Client: The target is a barstar (barnase inhibitor) domain-containing protein from Rhodocyclales: MNPAAFARLLEDFERAGVYHLTPGGMDALAQACAQADLHLIQIPLKETPRMADALAILTQATQCPAHEGAHLDDLAEMLSDFSWLPANGYVLLVEDADNLIASEPSGVQKLLEAFQTACHHWQGQEIPFWAFIGLRGDGVALLPMIG
The starting minibinder is: SSYLIEGSMKISKKEAEEAGLDGFPMQIFQFGPNKFAVVIEDDGDYEIARFKTLKDLKDYLIEEYGYDEDDIGSFVQLNPPEKLKEIFRKLEER

Predicted structure:
Amino acid sequence: MNPAAFARLLEDFERAGVYHLTPGGMDALAQACAQADLHLIQIPLKETPRMADALAILTQATQCPAHEGAHLDDLAEMLSDFSWLPANGYVLLVEDADNLIASEPSGVQKLLEAFQTACHHWQGQEIPFWAFIGLRGDGVALLPMIG
Amino acid sequence: SSYLIEGSMKISKKEAEEAGLDGFPMQIFQFGPNKFAVVIEDDGDYEIARFKTLKDLKDYLIEEYGYDEDDIGSFVQLNPPEKLKEIFRKLEER
Repeated sequence: MNPAAFARLLEDFERAGVYHLTPGGMDALAQACAQADLHLIQIPLKETPRMADALAILTQATQCPAHEGAHLDDLAEMLSDFSWLPANGYVLLVEDADNLIASEPSGVQKLLEAFQTACHHWQGQEIPFWAFIGLRGDGVALLPMIG
Repeated sequence: SSYLIEGSMKISKKEAEEAGLDGFPMQIFQFGPNKFAVVIEDDGDYEIARFKTLKDLKDYLIEEYGYDEDDIGSFVQLNPPEKLKEIFRKLEER
């Protein structure tokens, strides 16, 4: 893996967005986050086929106050307000999402939409927000077709 | 060659800039299931090439552009700009 490619990507605020992270990229991404002074939030979803459990893990990983627990309907708002986690920018790394996608594809589509909404919100504030979805597969097979 | 390419075309510099593609020599996007594309900039010339699999896309970069596998990023952008979606659809129609 080439950490320089991640470092180059993470320096460009206009490229902040939602990404599929192929296997073997996690170490390079983590190095690039540390070098760029971005707050890395790791969300380990190994053996997590249910969305409710995934959201609980995400809420815990973001240290979200208990009253704002992560439900899909509220997720974009939660990810757009990190007042308890001030940083120069954020990198959200969802790890091992294969089981969740296989079991709850509609929920994962909503999760990706919430990530895109959060990216747009932070872009308006000139703070980079990156979301990476770690999968073993060759892309996200359940994404909606274009046009 | 060891890859299957679905098609390619040149993008004008103005189209590339309007789609926000300037600033990187190589960018990888996914537009849907089995719909990948790479945008390559070389000395002010832009090209988009489309593939069914990420593996074919990476093999194309290695064989035609001489990338090391380690130089190709381990990430694919999942939210391509609307202007780029339009360019991709035009490429599909060729």
Where do they meet?

Consultant: The binder's 74–78 segment pairs backbones with the target's Val18–Thr22 stretch, beside a helix bearing Ala5, Phe6 and Leu9. Other binder residues reach target Arg15, Val140 and Leu143. All structures, and all gains or losses in binding, are computed rather than measured.

Client: The first candidate is Q30L+S74R. Binder Gln30 hydrogen-bonds to target Val140's backbone and touches Leu143; Ser74 pairs with Thr22 and touches Met1.

Consultant: The modelled interaction gets weaker, with no reliable pose. Leucine cannot make that side-chain hydrogen bond, and arginine may crowd position 74.

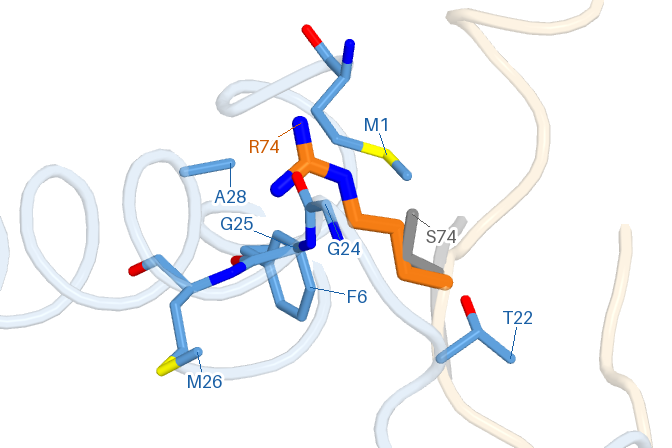
S74R overlaid on the parent's pose near target Met1, Phe6 and Thr22, with the old side chain gray, the new orange and target residues blue. Only one of the repeated predictions is pictured each time, with dashes for its possible hydrogen bonds; the description keeps to bonds found in a majority of the models.

Client: And Q30D+D70F? Binder Asp70 only grazes target Asn2.

Consultant: This is predicted to weaken binding, and placement is uncertain. Aspartate is shorter than glutamine and cannot donate to a backbone carbonyl, though Phe70 may also contribute.

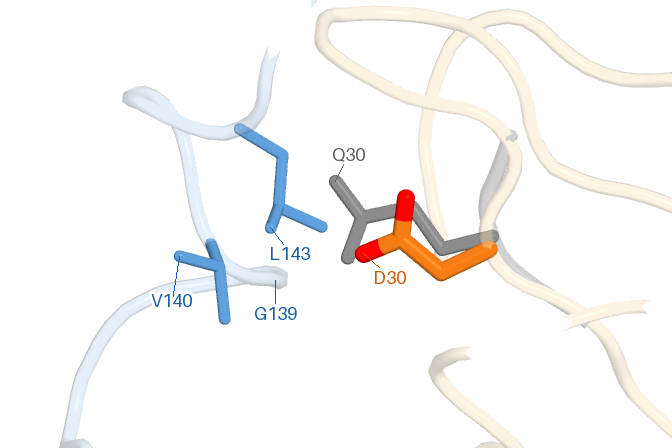
Q30D overlaid on the parent's pose near target Val140 and Leu143.

Client: What about S74A+Q77R? Binder Ser74 lies by target Thr22, and Gln77 packs against and hydrogen-bonds to Tyr19.

Consultant: The modelled interaction gets stronger, making this the parent. Ala74 keeps its contacts and adds target Phe6; Arg77 still lies against Tyr19, without the hydrogen bond. A small nonpolar group plausibly suits Phe6, but either swap could explain the gain.

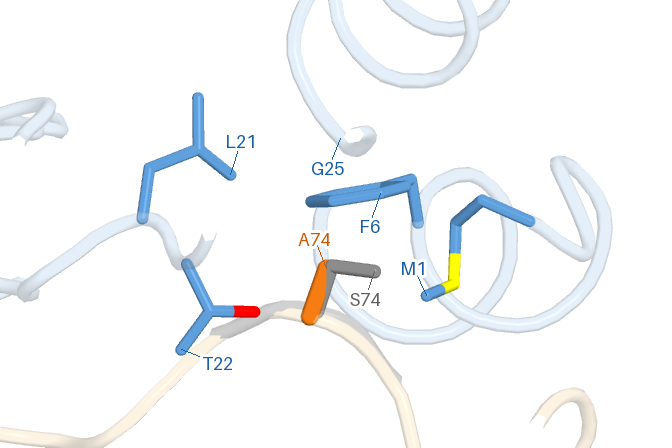
S74A beside target Met1, Phe6 and Thr22.

Client: Next is F36Y+L78F. Binder Phe36 touches target Val140 and Ala141. Leu78 pairs with Val18 and nestles among Tyr19, His20, Leu143 and Ile146.

Consultant: Predicted binding weakens sharply, without a dependable pose. A ring may overfill the space at 78, or tyrosine's hydroxyl may suit its nonpolar neighbours poorly.

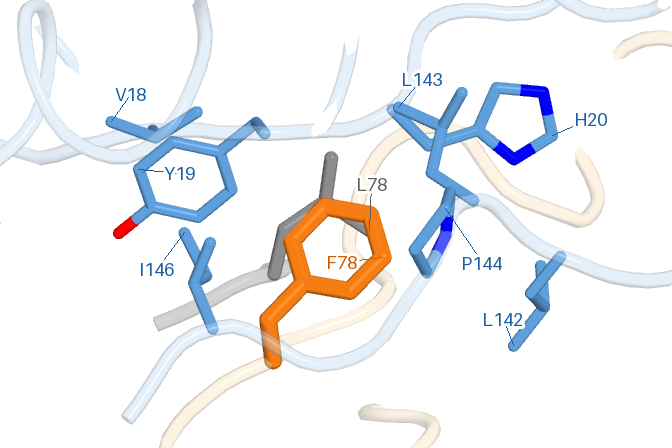
L78F among target Val18, His20, Leu143 and Ile146.

Client: How about N34I+V76L? Binder Asn34 and Val76 make backbone hydrogen bonds to target Ala141 and His20, respectively.

Consultant: The modelled interaction gets much weaker, and no clear pose emerges. Asparagine favors turns and valine favors strands, so either replacement might disturb backbone pairing.

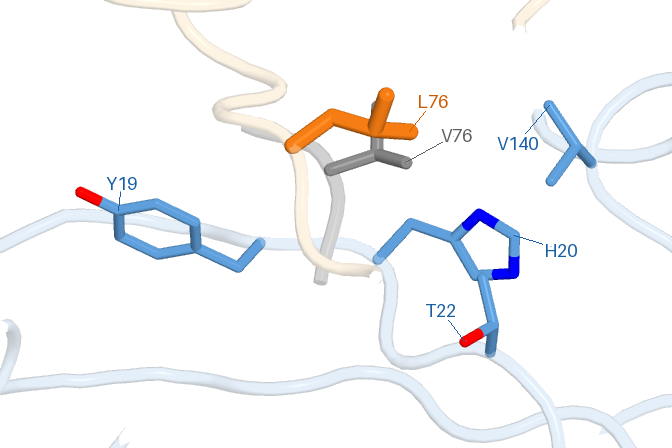
V76L near target Tyr19, His20 and Thr22.

Client: And L78I+P80I? Binder Leu78 sits against the target's Val18 strand; Pro80 has no consistent contact.

Consultant: The pair is predicted to strengthen binding and becomes the parent. Ile78 keeps its Val18 pairing and trades target His20 and Leu143 for Leu112, while Ile80 makes no lasting contact. Isoleucine's branching may fit this hydrophobic patch better, though removing proline could also matter.

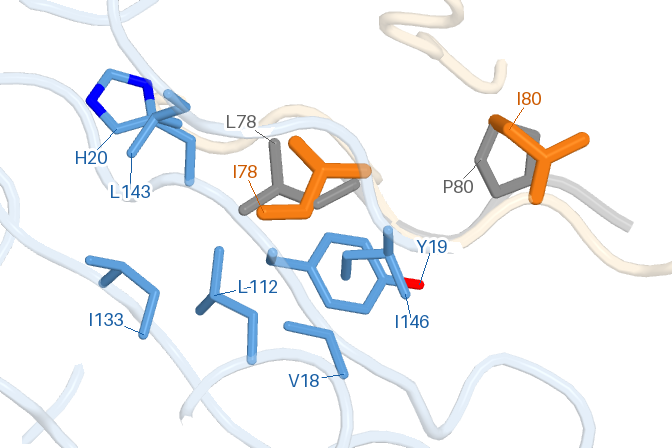
L78I+P80I near target Val18, Leu112 and Ile146.

Client: What does Q27A+G73E do? Binder Gln27 hydrogen-bonds to and rests against target Arg15; Gly73 has no regular partner.

Consultant: It is predicted to weaken binding greatly, leaving the pose unresolved. Alanine cannot make that hydrogen bond, and replacing glycine could strain the loop.

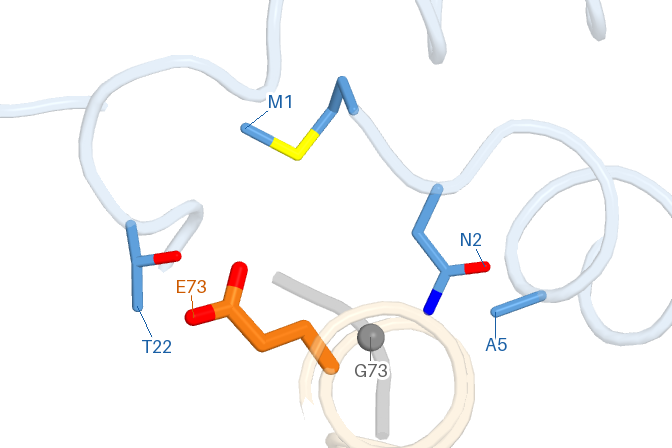
G73E overlaid on the parent's pose near target Asn2 and Ala5.

Client: And E17K+R89E? Both are binder helix residues without steady target contacts.

Consultant: The modelled interaction gets far weaker, with no trustworthy pose. Interface contacts don't explain it; the charge reversals might unsettle the binder itself.

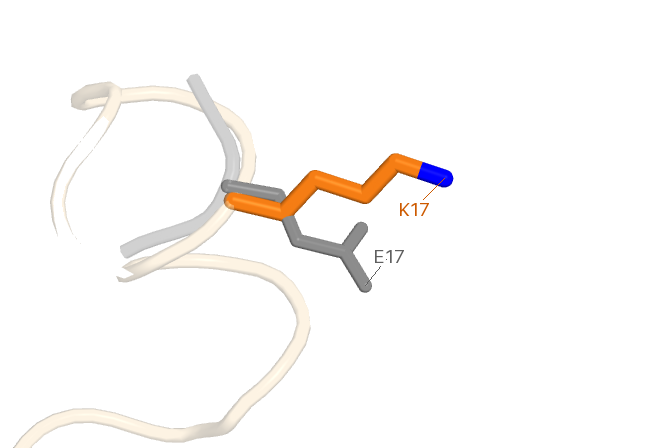
E17K overlaid on the parent's pose, with no target residue close enough to draw.

Client: Consider G23D+I78L. Binder Gly23 brushes target Arg15, and Ile78 touches Val18, Tyr19, Leu112 and Ile146.

Consultant: Binding is predicted to weaken. Asp23 lands near target Asp12, and Leu78 resumes its earlier contacts. Binder Gly20 and Asp22 lose backbone hydrogen bonds to Arg15, and Phe24 leaves Leu9. Charge repulsion is plausible, but so is a cost from restoring leucine.

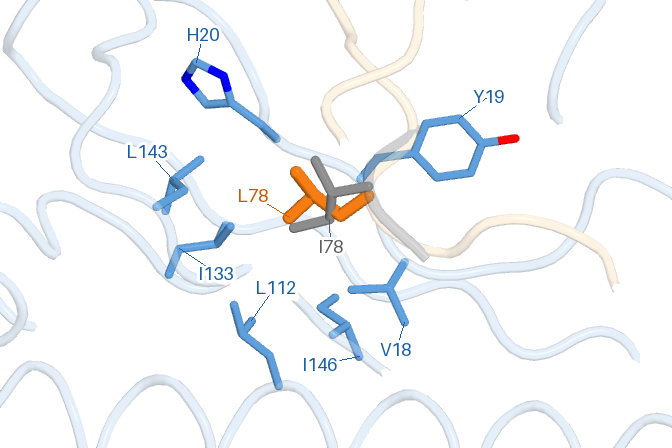
I78L among target Val18, His20, Leu112 and Leu143.

Client: What about L54Y+D70A? Binder Leu54 has no persistent target contact, and Asp70 skims target Asn2.

Consultant: Modelled binding gets much weaker, and the pose is indeterminate. So little contact is at stake that the cause is unclear.

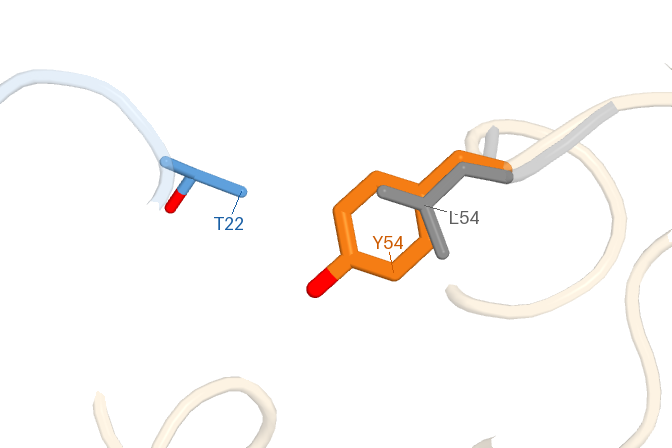
L54Y overlaid on the parent's pose near target Thr22.

Client: And G23E+D71M? Binder Gly23 and Asp71 lightly touch target Arg15 and Asn2, respectively.

Consultant: The prediction is far weaker binding, without a settled pose. An acid at 23 again accompanies a loss, perhaps through repulsion from target Asp12, but Met71 could share responsibility.

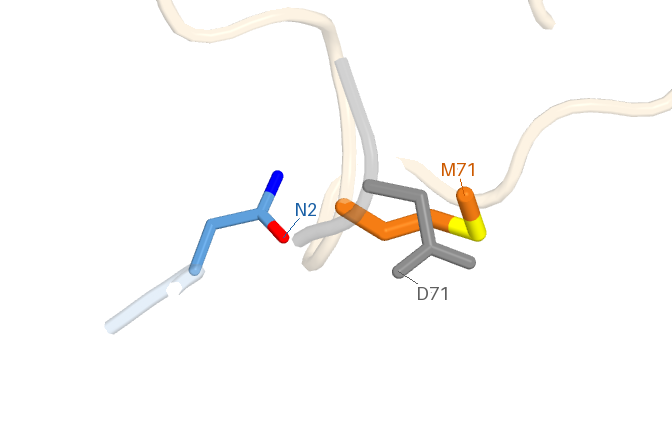
D71M overlaid on the parent's pose near target Asn2.

Client: How does P33G+F75L fare? Binder Pro33 grazes target Met145, while Phe75 sits against Ala5, Phe6, Leu9 and Tyr19.

Consultant: The modelled interaction gets much weaker, and the binder shifts. Leu75 keeps target Tyr19 but exchanges the helix contacts for Met1 and Phe132; Gly33 only brushes Leu143 and Met145. Leucine probably fills the pocket less well, and glycine may loosen its loop.

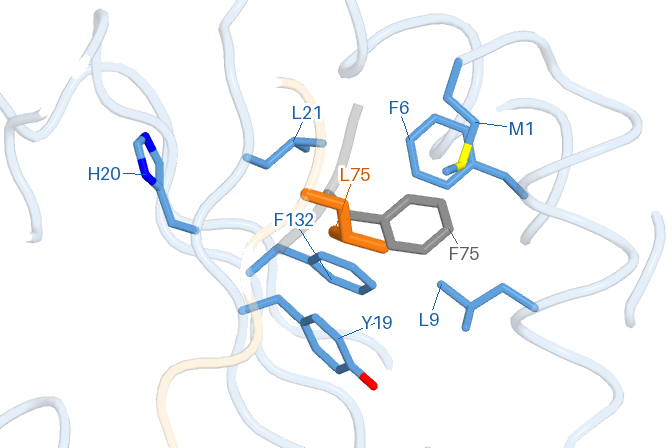
F75L near target Met1, Phe6, Leu9, Tyr19 and Phe132.

Client: Then I5K+G73E? Neither binder Ile5 nor Gly73 holds a steady target contact.

Consultant: This is predicted to strengthen binding and is the new parent. Glu73 forms a salt bridge with target Arg15, and binder Asn79 gains Ile146; Lys5 has no regular partner. The Gly20, Asp22 and Phe24 contacts lost with G23D+I78L disappear here too, so they seem dispensable. The salt bridge is the likeliest benefit, which casts suspicion on Q27A in the earlier pairing.

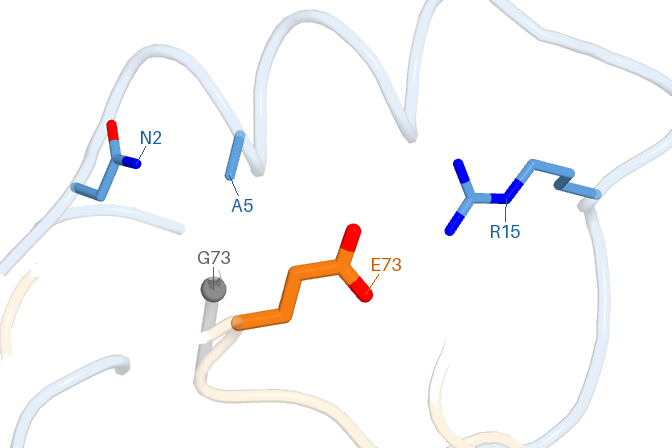
G73E near target Asn2, Ala5 and Arg15.

Client: And Q27A+E93R? Binder Gln27 now only skims target Arg15, and Glu93 has no consistent contact.

Consultant: Predicted binding weakens greatly, with no credible pose. Both candidates containing Q27A suffer, so Gln27 may matter beyond its slight contact, although it is never swapped alone.

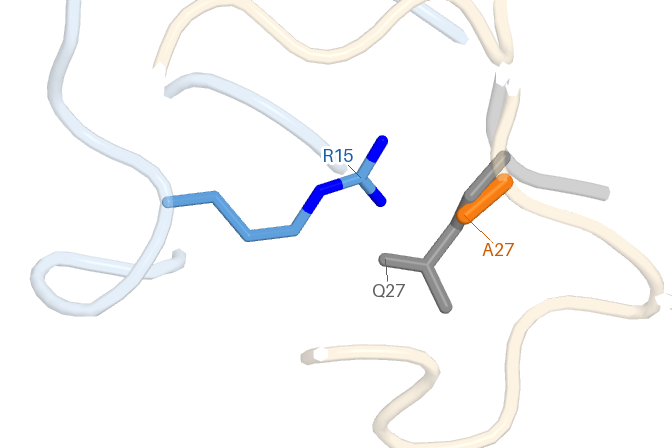
Q27A overlaid on the parent's pose beside target Arg15.

Client: What about F75W+V76Y? Binder Phe75 lies between the target's helix and Tyr19, and Val76 pairs with His20.

Consultant: The modelled interaction gets far weaker, and placement is unreliable. Two enlarged side chains may crowd the paired strands apart.

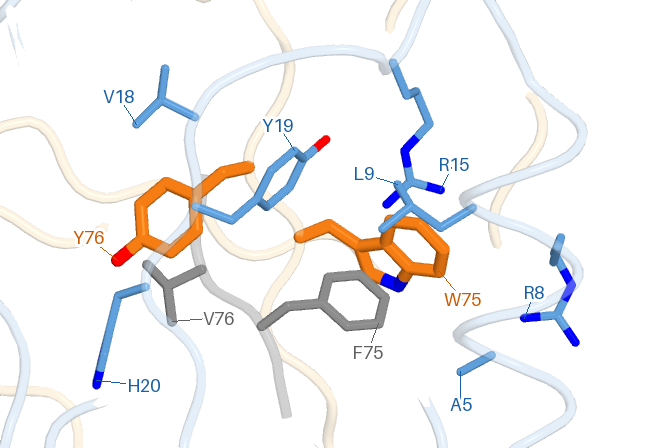
F75W+V76Y overlaid on the parent's pose near target Leu9, Tyr19 and His20.

Client: Which design comes out best?

Consultant: The one carrying I5K+G73E+S74A+Q77R+L78I+P80I, predicted to bind far more strongly than the start, with a confidently modelled interface: SSYLKEGSMKISKKEAEEAGLDGFPMQIFQFGPNKFAVVIEDDGDYEIARFKTLKDLKDYLIEEYGYDEDDIEAFVRINIPEKLKEIFRKLEER

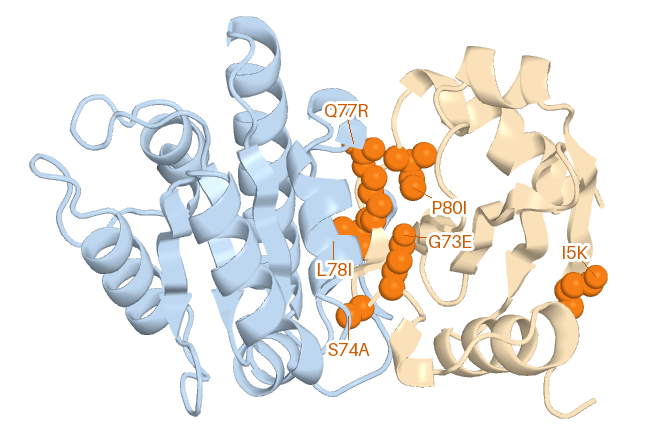
The final complex, with the target pale blue, the binder pale orange and side chains that differ from the start as orange spheres.

Client: So what does this target want?

Consultant: The predictions favor backbone pairing from binder Ala74, Val76 and Ile78 to target Thr22, His20 and Val18. Along that stretch they favor a small residue at 74, phenylalanine at 75 against the target's helix and Tyr19, and branched hydrophobics at 76 and 78. Around target Arg15, they favor binder Glu73 for a salt bridge, with Phe24 and Arg77 packing alongside and Gln27 retained. In the final model, binder Gln30 hydrogen-bonds to target Val140's backbone, Asn79 to Val18's backbone and Gln116, and Ile80 reaches Met145.

They disfavor acids at binder position 23, replacing Gln30 or Phe75, and extra bulk at 74, 76 or 78. Because the swaps come in pairs, each single-position preference remains an inference.